# Fitting an antibody to an ELM2 domain-containing protein

This site asks a binder to cover exposed hydrophobic side chains while accommodating the acids, lysines and amides scattered among them. Burying the greasy groups is favorable, but taking water from their polar neighbors is costly unless they find new partners. The surface spans helices, strands and loops of an ELM2 domain-containing protein from Alkaliphilus, and the binder is an antibody Fv. All structures and binding changes here are computed predictions, not measurements.

Target sequence, possibly one domain of the protein: MMELQLAKNKLVADNYTCVVVSKGVVCYTSVEKGIKPLMLPLMQDKNIFSNMVLADKIIGKAAALLVIYSGITKVYADTMSSEAKKIFEKNNVHYEYQVEVPYILNRDKTSICPIEKLVEKIDSPDDAYNEIKEFLIK

Starting antibody: VH: QVQLKESGPGLVAPSQSLSITCTVSGFSLEEANIHWVRQPPGKGLEWLGVIQQLGDINYNSALMSRVSISKDNSKSQVFLKMKSLQTDDTAMYYCARKPLPFFLIPKKKDYWGQGTSVTVSS VL: QAVVTQESALTTSPGETVTLTCRSSTGAVADGHYANWVQEKPDHLFTGLIGGTIKRLPGVPARFSGSLIGDKAALTITGAQTEDEAIYFCALDNQYTSVFGGGTKLTVL

This is the structural model for those sequences.
């Protein structure tokens, strides 16, 4: 509870896109957009976020699967997709959000976010990680 | 075991270009950011730039007009190029894999190459 | 363009506690940066000591600690030893860039 509030407050007050808290301390922040704030550390070490708390501006299905993959236990999002909620409920991850949306759109709001489309039919956290990784490295 | 090794030309004439190769082993270049740092004789360290896991590059702004960094993931090599060398570019040049800014995993340490000496002299 | 400032030289004695500091020209170190401390010994032997401002790296003796003191980052050696005579560099990092200080030459007499 206190850790999730700390993460949320830091995210909002300092205009980060991603904040991770562990043991009452902000231990990671990013201003990168999209899935990179979670993927780049996970590519360096799968266990880097284990048992930690996340606040993020936008959590869609892809980010939700990475939360499960990484062992993050509590999340907050400004905007959360309906698919992300289903994943967190199925996996007993505590979640909070400001706004729920049916899907995450691209920057121009003309179609679904490419990463969300990439994982649309993926339910395995490991498969999502691998597909997102391959997409990012080409 | 994680290792980095620099290979460079040793001696370079003024106004010429420098190319240094950093060969890594024990990890994939998609797993780490690789930094370039130099140390002129008797002076401190100067950060030159970084190439990130996905190929994004950030340079020391004072040097960015002269410095180029690239990599080839399949060869496990990172490249530093500098143009328009002057005698004050004489230094030891290092590539390094540094731990994440937030040390979430206490087992990680920094890894530095041995360095390669570059002398700029006519 | 941050300039990172360290003491140019400090002298201590075996058994004493000494603190090295690291200041950013752009404001408090905690505002968007993390300090890393690197020790240089003869023949260009570089050893990372502290990362993330406070985290001791694996294998580093417990006498080394990192902290924030006001707007500065600090490296404290509690109970200095003669082998701690070295040059200590502070680097202020964010996710994208790194800026080194000029280094502090520590003499242990």
């Amino acid at each position: 509870m206190m850790e999730l509030q700390l993460a949320k407050n830091k995210l909002v007050a300092d205009n980060y896109t991603c904040v991770v808290v562990s043991k009452g301390v902000v231990c990671y922040t990013s201003v990168e957009k999209g899935i990179k704030p979670l993927m780049l550390p996970l590519m360096q070490d799968k266990n880097i976020f284990s048992n930690m708390v996340l606040a993020d501006k936008i959590i869609g299905k892809a980010a939700a699967l990475l939360v499960i993959y990484s062992g993050i236990t509590k999340v907050y999002a400004d905007t959360m997709s309906s698919e992300a909620k289903k994943i967190f409920e199925k996996n007993n991850v505590h979640y909070e959000y400001q706004v729920e949306v049916p899907y995450i759109l691209n920057r121009d709001k003309t179609s679904i976010c490419p990463i969300e489309k990439l994982v649309e039919k993926i339910d395995s956290p490991d498969d999502a990680y691998n597909e997102i990784k391959e997409f990012l490295i080409k | 075991q994680v290792q980095l090794k620099e290979s460079g030309p040793g001696l370079v004439a003024p106004s010429q270009s420098l190319s240094i190769t950093c060969t890594v082993s024990g990890f994939s270049l998609e797993e780490a950011n690789i930094h370039w740092v130099r140390q002129p004789p008797g002076k401190g360290l100067e950060w030159l730039g970084v190439i990130q896991q996905l190929g994004d590059i950030n340079y020391n702004s004072a040097l960015m007009s002269r410095v180029s960094i690239s990599k080839d993931n399949s060869k496990s090599q990172v490249f530093l190029k500098m143009k328009s060398l002057q005698t004050d570019d004489t230094a030891m040049y290092y590539c390094a894999r540094k731990p994440l800014p937030f040390f979430l995993i206490p087992k990680k340490k920094d890894y530095w190459g041995q360095g390669t000496s570059v002398t700029v002299s006519s | 363009q941050a300039v990172v400032t360290q003491e140019s030289a400090l002298t201590t004695s075996p058994g004493e506690t000494v603190t090295l500091t690291c200041r950013s020209s752009t404001g408090a170190v905690a505002d968007g940066h993390y300090a890393n401390w690197v020790q240089e010994k003869p023949d260009h032997l570089f050893t990372g000591l502290i990362g993330g401002t406070i985290k001791r790296l694996p294998g580093v003796p417990a006498r080394f600690s990192g902290s924030l003191i006001g707007d500065k980052a600090a490296l404290t050696i509690t109970g200095a030893q003669t082998e701690d005579e070295a040059i200590y560099f502070c680097a202020l990092d964010n996710q994208y860039t790194s800026v080194f200080g000029g280094g502090t030459k520590l003499t242990v007499l």

Numbering runs sequentially along each chain, not by an antibody scheme. Antibody residues are marked heavy-chain or light-chain; unmarked residues belong to the target.

At the start, heavy-chain Leu54 in CDR-H2 rests against Leu40, Leu136 and Ile137. From CDR-H3, heavy-chain Leu100 meets Gln44, and heavy-chain Leu104 reaches Cys27, Ile48 and Phe49. CDR-L3 hydrogen-bonds to Ser30 and Glu32.

## Heavy-chain Leu54Glu, Leu100Tyr and Leu104Tyr

Predicted binding is much weaker, so the starting antibody remains the current lead. The mutant cannot be placed reliably, leaving its contacts unknown. A carboxylate facing Leu40, Leu136 and Ile137 is a plausible liability, but the bulkier tyrosines could also contribute.

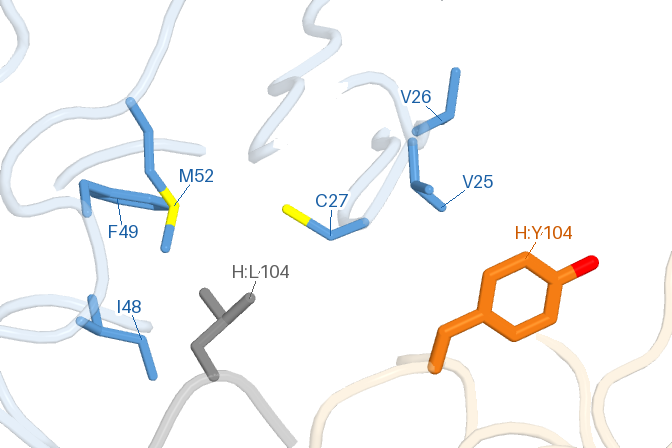
Heavy-chain Leu104Tyr is laid onto the starting pose near Cys27, Ile48 and Phe49, with the old side chain gray, the new one orange and target residues blue. These views use one predicted model apiece and draw its polar contacts as dashes; the description keeps to bonds found in a majority of the models.

## Heavy-chain Pro99Tyr and Lys107Arg, light-chain Gln95Glu

This mutant has stronger predicted binding and becomes the current lead. Neither heavy-chain position had a steady contact before. Now heavy-chain Tyr99 hydrogen-bonds to Asp45, heavy-chain Arg107 forms a salt bridge with it, and both touch Ile48. Heavy-chain Phe103 also settles against Tyr28, Ile48 and Phe49. Light-chain Glu95 keeps the bond to Ser30 but brings negative charge near Glu32. Engaging Asp45 may outweigh that repulsion, though no mutation is isolated here.

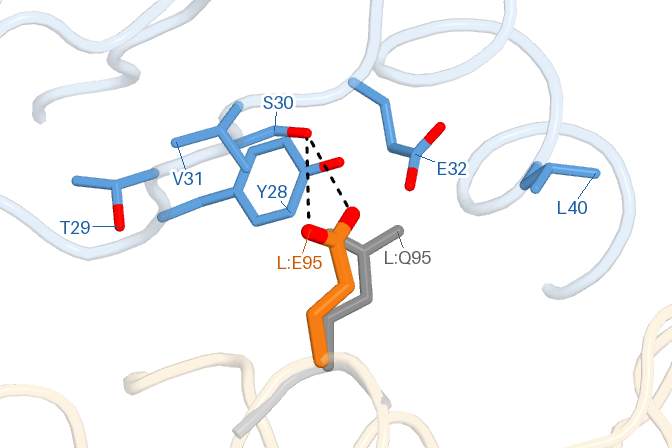
Light-chain Gln95Glu is shown with Ser30, Val31 and Glu32.

## Light-chain Tyr96His

Predicted binding is stronger, and the histidine is carried forward. The tyrosine lay against Glu32 and hydrogen-bonded to it, whereas histidine only grazes Val31 and Glu32. Light-chain Glu95 gains packing against Ser30, and heavy-chain Ile105 leaves Cys27. These contacts do not readily explain the gain.

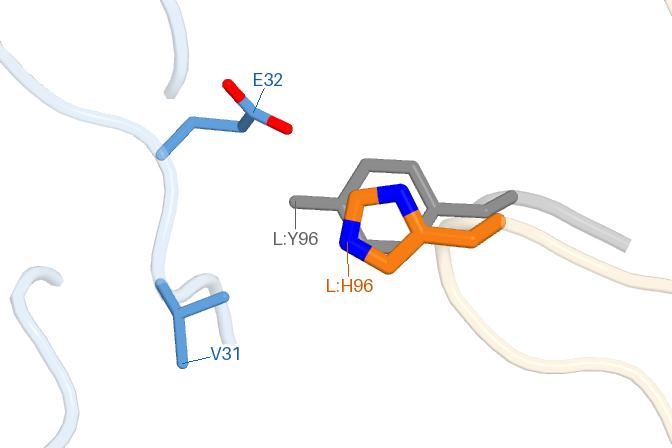
Light-chain Tyr96His is shown beside Val31 and Glu32.

## Heavy-chain Phe103Leu

Leucine makes predicted binding much weaker and is not kept. The phenyl ring spans Tyr28, Pro41, Ile48 and Phe49, while leucine reaches only Ile48. The backbone hydrogen bond from heavy-chain Leu104 to Cys27 also goes, as does the salt bridge from heavy-chain Asp56 to Lys36. In this background, the smaller side chain probably underfills the hydrophobic patch.

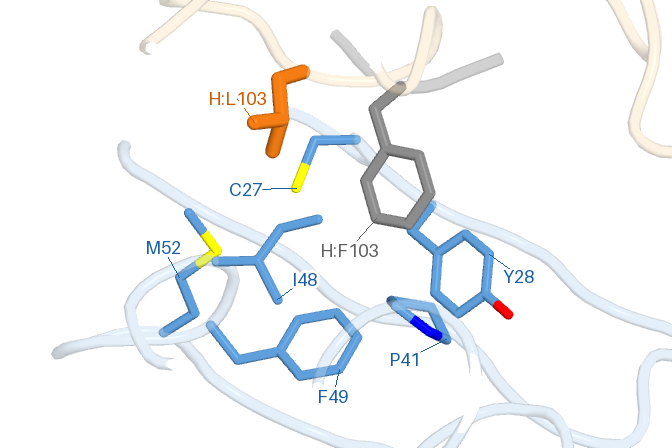
Heavy-chain Phe103Leu is shown among Tyr28, Pro41, Ile48 and Phe49.

## Heavy-chain Tyr99Phe

The mutant is predicted to bind more weakly, so tyrosine stays. Phenylalanine lies against Gln44, Asp45 and Ile48 but has no hydroxyl to donate a hydrogen bond to Asp45. Heavy-chain Lys108 also loses its salt bridge to that acid. Ring packing apparently cannot replace the polar interactions.

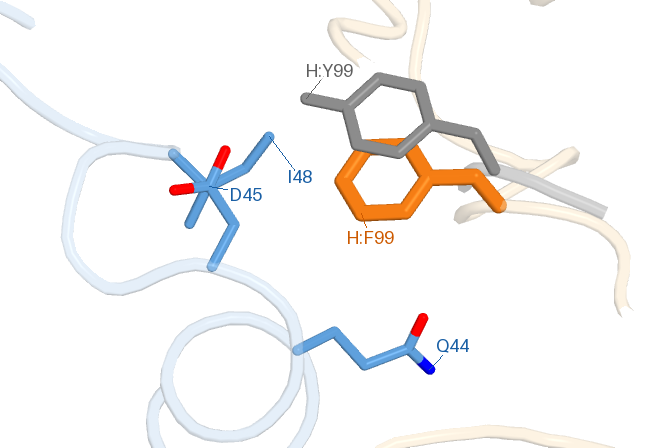
Heavy-chain Tyr99Phe is shown with Gln44, Asp45 and Ile48.

## Heavy-chain Glu30Thr, Gln53Ile and Phe103Leu

Predicted binding is essentially unchanged, and the current lead stands. Heavy-chain Thr30 preserves the contact with Ile137. Heavy-chain Ile53 gives up hydrogen bonds to Gln44 and the Leu40 backbone but extends its packing to Met43. Heavy-chain Leu103 holds Tyr28 as well as Ile48 this time, and light-chain Asp31 gains a salt bridge with Lys10. The accompanying mutations seem to offset the cost of losing the ring, though their shares cannot be separated.

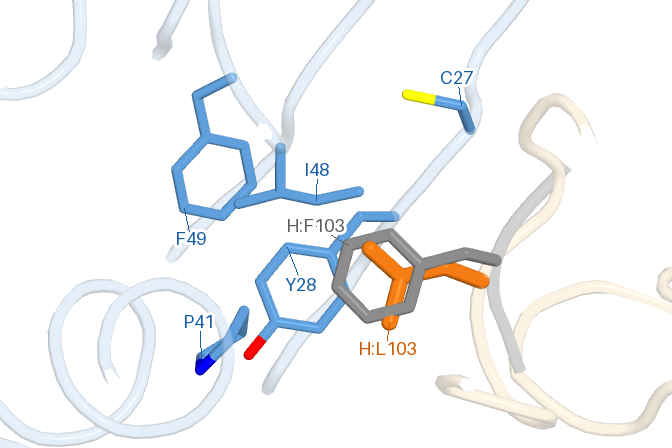
Heavy-chain Phe103Leu is shown in the triple mutant with Tyr28, Pro41, Ile48 and Phe49.

## Heavy-chain Tyr99Trp

With tryptophan, predicted binding is much weaker, and the mutation is dropped. The indole meets Gln44 and does not reproduce the hydrogen bond to Asp45. Heavy-chain Phe103 comes away from Tyr28 and Pro41, suggesting that the larger ring disturbs the seating of CDR-H3.

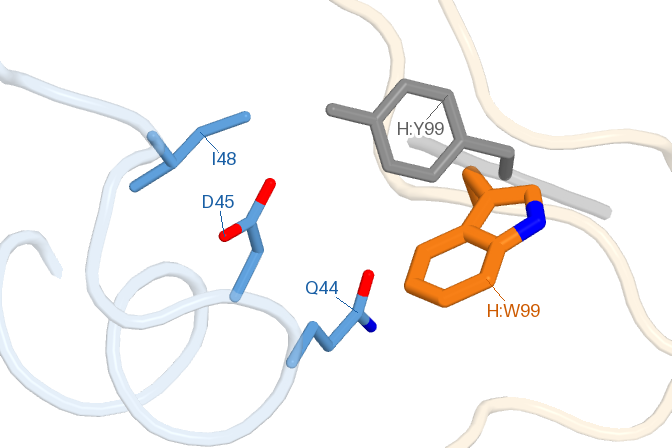
Heavy-chain Tyr99Trp is shown beside Gln44, Asp45 and Ile48.

## Heavy-chain Asn33Phe, Asn58His and Leu104Lys

Together these give stronger predicted binding, and all three enter the current lead. Heavy-chain Phe33 rests on Leu40, where asparagine only brushed Gln44, and heavy-chain His58 makes a new, glancing contact with Glu32. Heavy-chain Lys104 retains the leucine's packing and backbone hydrogen bond with Cys27, which may explain why a charge is tolerated there. Heavy-chain Gln53 and Leu54 pick up Met43, although the former releases Gln44. Better coverage of Leu40 and Met43 is a plausible source of the combined gain.

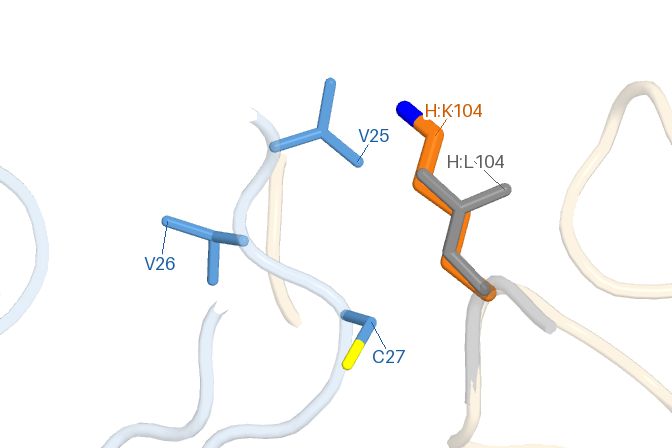
Heavy-chain Leu104Lys is shown alongside Val25, Val26 and Cys27.

## Heavy-chain Tyr99Asp

Predicted binding is weaker, and tyrosine is retained. Aspartate touches Gln44 but loses both the hydrogen bond to Asp45 and the packing against Ile48. A short carboxylate is presumably a poor substitute for a long donor reaching toward an acid.

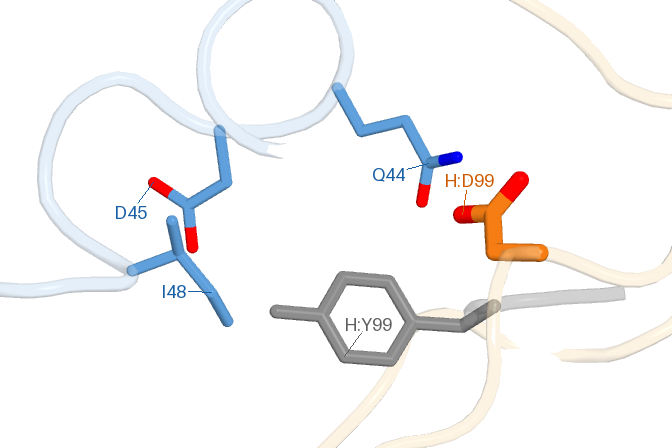
Heavy-chain Tyr99Asp is shown with Gln44, Asp45 and Ile48.

## Heavy-chain Leu54Phe and Tyr99Gln, light-chain Tyr34Phe

This combination has much weaker predicted binding and is set aside. Heavy-chain Phe54 adds Lys36 and Met39 to the leucine's contacts, while light-chain Phe34 stays marginal. Heavy-chain Gln99, however, loses Asp45 and Ile48, and heavy-chain Phe103 loses Tyr28 and Pro41. Broader contact in CDR-H2 apparently fails to make up for a loosened CDR-H3.

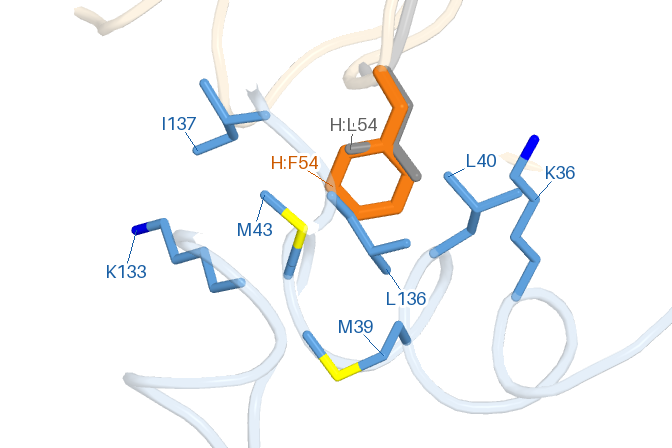
Heavy-chain Leu54Phe is shown among Lys36, Met39, Leu40, Met43, Leu136 and Ile137.

## Heavy-chain Leu100Ile

The isomer is predicted to bind more weakly and is not adopted. It keeps Pro41 and Gln44, even adding a backbone hydrogen bond with the latter, but loses Ile48. Heavy-chain Phe33 also leaves Leu40. Branching closer to the backbone probably suits this space less well.

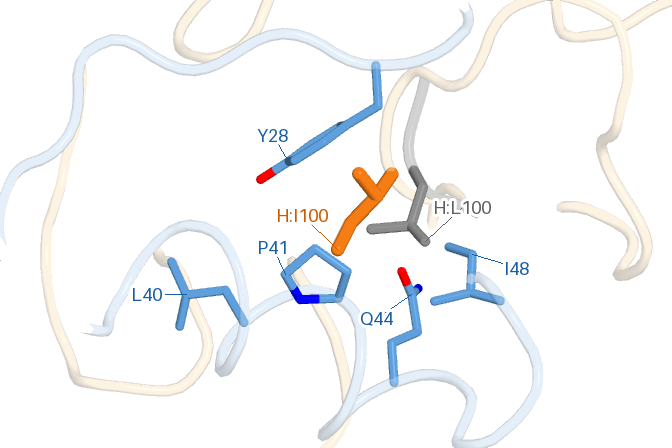
Heavy-chain Leu100Ile is shown with Pro41, Gln44 and Ile48.

## Light-chain Tyr34Asn

Predicted binding stays about level, so the current lead is unchanged. Tyrosine only skimmed Val26, Cys27 and Tyr28, and asparagine makes no lasting contact. Light-chain Asp31 loses its salt bridge to Lys10, which suggests that this pairing contributes little.

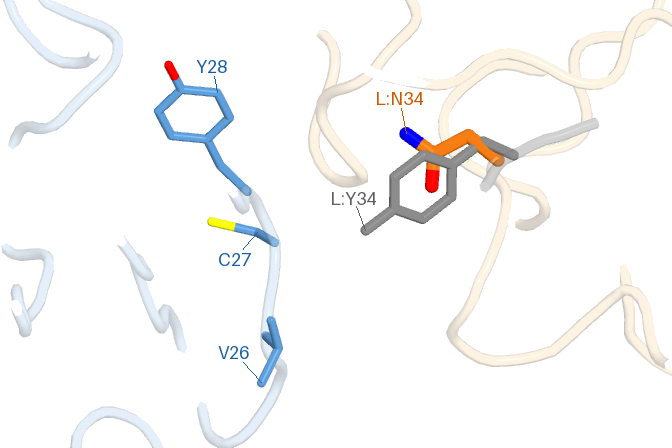
Light-chain Tyr34Asn is shown near Val26, Cys27 and Tyr28.

## Heavy-chain Tyr99Trp, light-chain Asp31Glu and His96Trp

Predicted binding is much weaker, and none of these is kept. Light-chain Glu31 holds Val26 but loses Lys10. Light-chain Trp96 adds packing and preserves the hydrogen bond to Glu32 that histidine makes in the current lead. Heavy-chain Trp99 again exchanges Asp45 for Gln44, and heavy-chain Phe103 loses much of its patch. Given its earlier effect alone, the heavy-chain tryptophan is the likeliest cause.

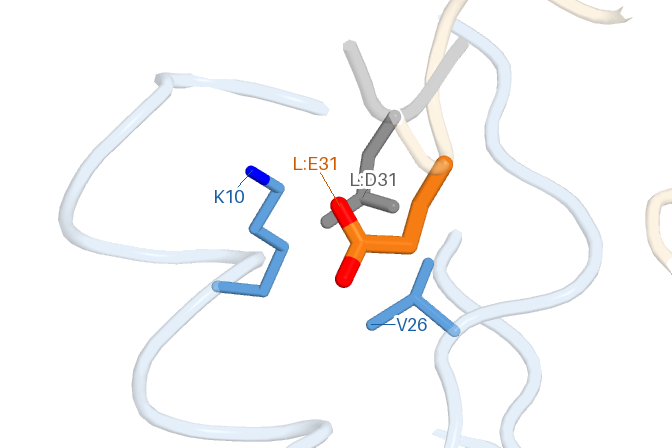
Light-chain Asp31Glu is shown with Lys10 and Val26.

## Heavy-chain Phe103Leu alongside heavy-chain Lys104

In the updated lead, this mutation again gives much weaker predicted binding, so phenylalanine stays. Leucine leaves Tyr28, Pro41, Ile48 and Phe49 for packing and a backbone hydrogen bond at Cys27. Heavy-chain Tyr99 loses its bond to Asp45 too, so the ring may help hold the loop in register.

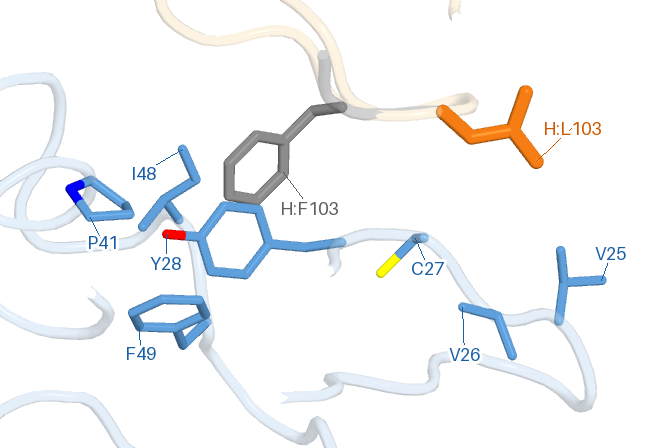
Heavy-chain Phe103Leu is shown with Cys27, Tyr28, Pro41, Ile48 and Phe49.

## Heavy-chain Glu31Ile, Ala32Arg and Lys108Thr

The prediction is much weaker binding, and the mutant is discarded. All three original residues made only slight contact around Gln44. Heavy-chain Ile31 now meets Met43, heavy-chain Arg32 hydrogen-bonds to Gln44, and heavy-chain Thr108 has no steady partner. Meanwhile heavy-chain Phe33 loses Leu40 and heavy-chain Phe103 loses Pro41. The new CDR-H1 contacts may displace more useful ones.

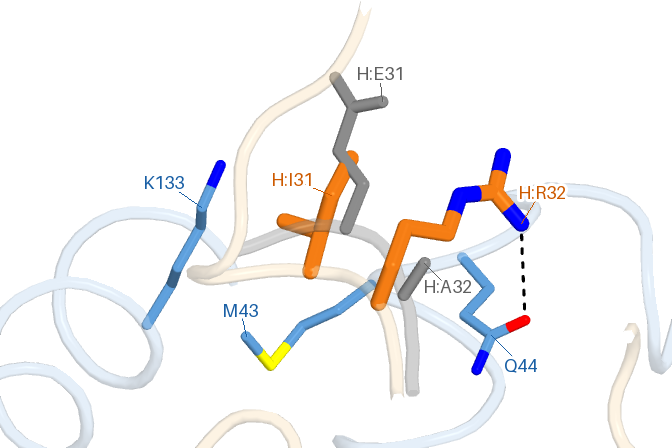
Heavy-chain Glu31Ile and Ala32Arg are shown with Met43, Gln44 and Lys133.

## Heavy-chain Arg107Thr, light-chain Tyr34His and Glu95Gly

These mutations leave predicted binding much weaker, and the current lead holds. None of the new residues touches the target consistently. Threonine forfeits the arginine's salt bridge to Asp45 and its contacts with Asn47 and Ile48, while glycine gives up hydrogen bonds to Ser30 and the Val31 backbone. Those losses probably matter more than light-chain Tyr34, which was replaced earlier with little effect.

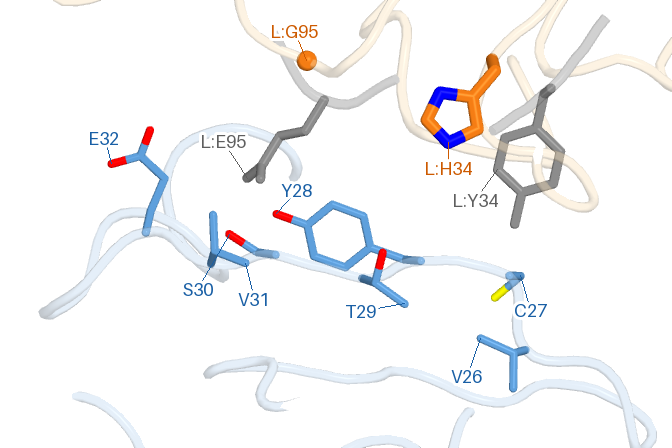
Light-chain Glu95Gly and Tyr34His are shown along the target segment from Val26 to Glu32.

## Heavy-chain Leu100Glu

Glutamate makes predicted binding much weaker and is rejected. The leucine's contacts with Pro41, Gln44 and Ile48 vanish, and the antibody shifts on the target. The likely reason is the cost of burying a carboxylate in a largely nonpolar spot near Asp45.

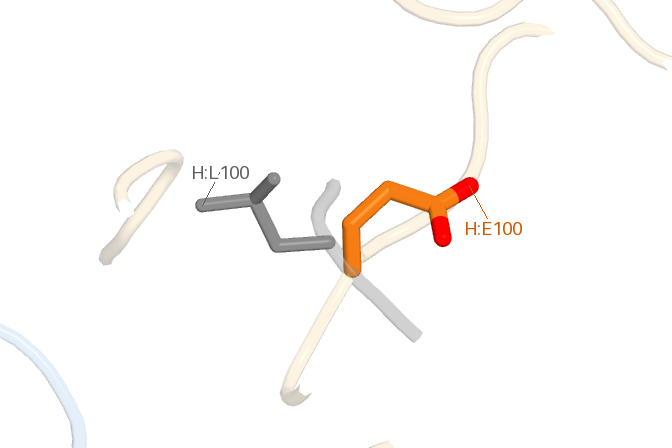
Heavy-chain Leu100Glu is shown with the previous binder laid onto the new pose and no target residue close enough to draw.

## What this target wants from a binder

The best design carries heavy-chain Asn33Phe, Asn58His, Pro99Tyr, Leu104Lys and Lys107Arg with light-chain Gln95Glu and Tyr96His. Its predicted binding is much stronger than the starting antibody's, and its interface is modelled with confidence.

Final sequence: VH: QVQLKESGPGLVAPSQSLSITCTVSGFSLEEAFIHWVRQPPGKGLEWLGVIQQLGDIHYNSALMSRVSISKDNSKSQVFLKMKSLQTDDTAMYYCARKYLPFFKIPRKKDYWGQGTSVTVSS VL: QAVVTQESALTTSPGETVTLTCRSSTGAVADGHYANWVQEKPDHLFTGLIGGTIKRLPGVPARFSGSLIGDKAALTITGAQTEDEAIYFCALDNEHTSVFGGGTKLTVL

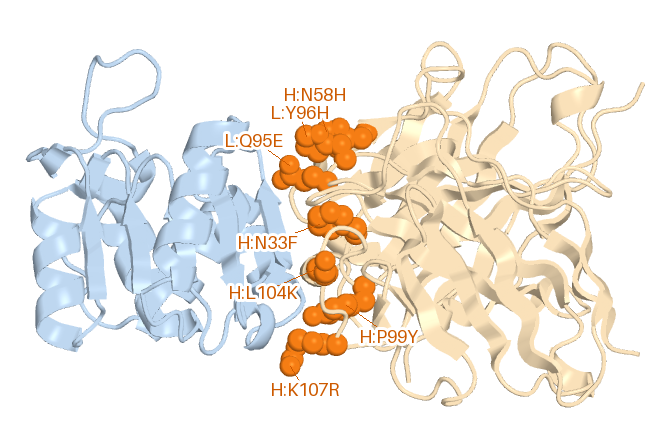
The final complex is shown with the target pale blue, the binder pale orange and side chains that differ from the start as orange spheres.

The predictions favor a CDR-H3 that covers the patch around Ile48 while satisfying Asp45. Single mutations support a phenyl ring at heavy-chain 103, leucine at heavy-chain 100, and tyrosine, with both its reach and its hydroxyl, at heavy-chain 99. They also favor histidine over tyrosine at light-chain 96.

Combined mutants and modelled contacts give less direct support to arginine at heavy-chain 107, hydrophobic side chains at heavy-chain 33 and 54 over Leu40, and a hydrogen-bonding group at light-chain 95 facing Ser30. Heavy-chain 104, which bonds to Cys27 through its backbone, can accept lysine, and light-chain 34 appears permissive.

The changes to avoid are acids at heavy-chain 99 or 100, tryptophan or loss of the hydroxyl at heavy-chain 99, isoleucine at heavy-chain 100, and an uncompensated leucine at heavy-chain 103. Extra peripheral contacts are not expected to strengthen binding if they unseat this central loop.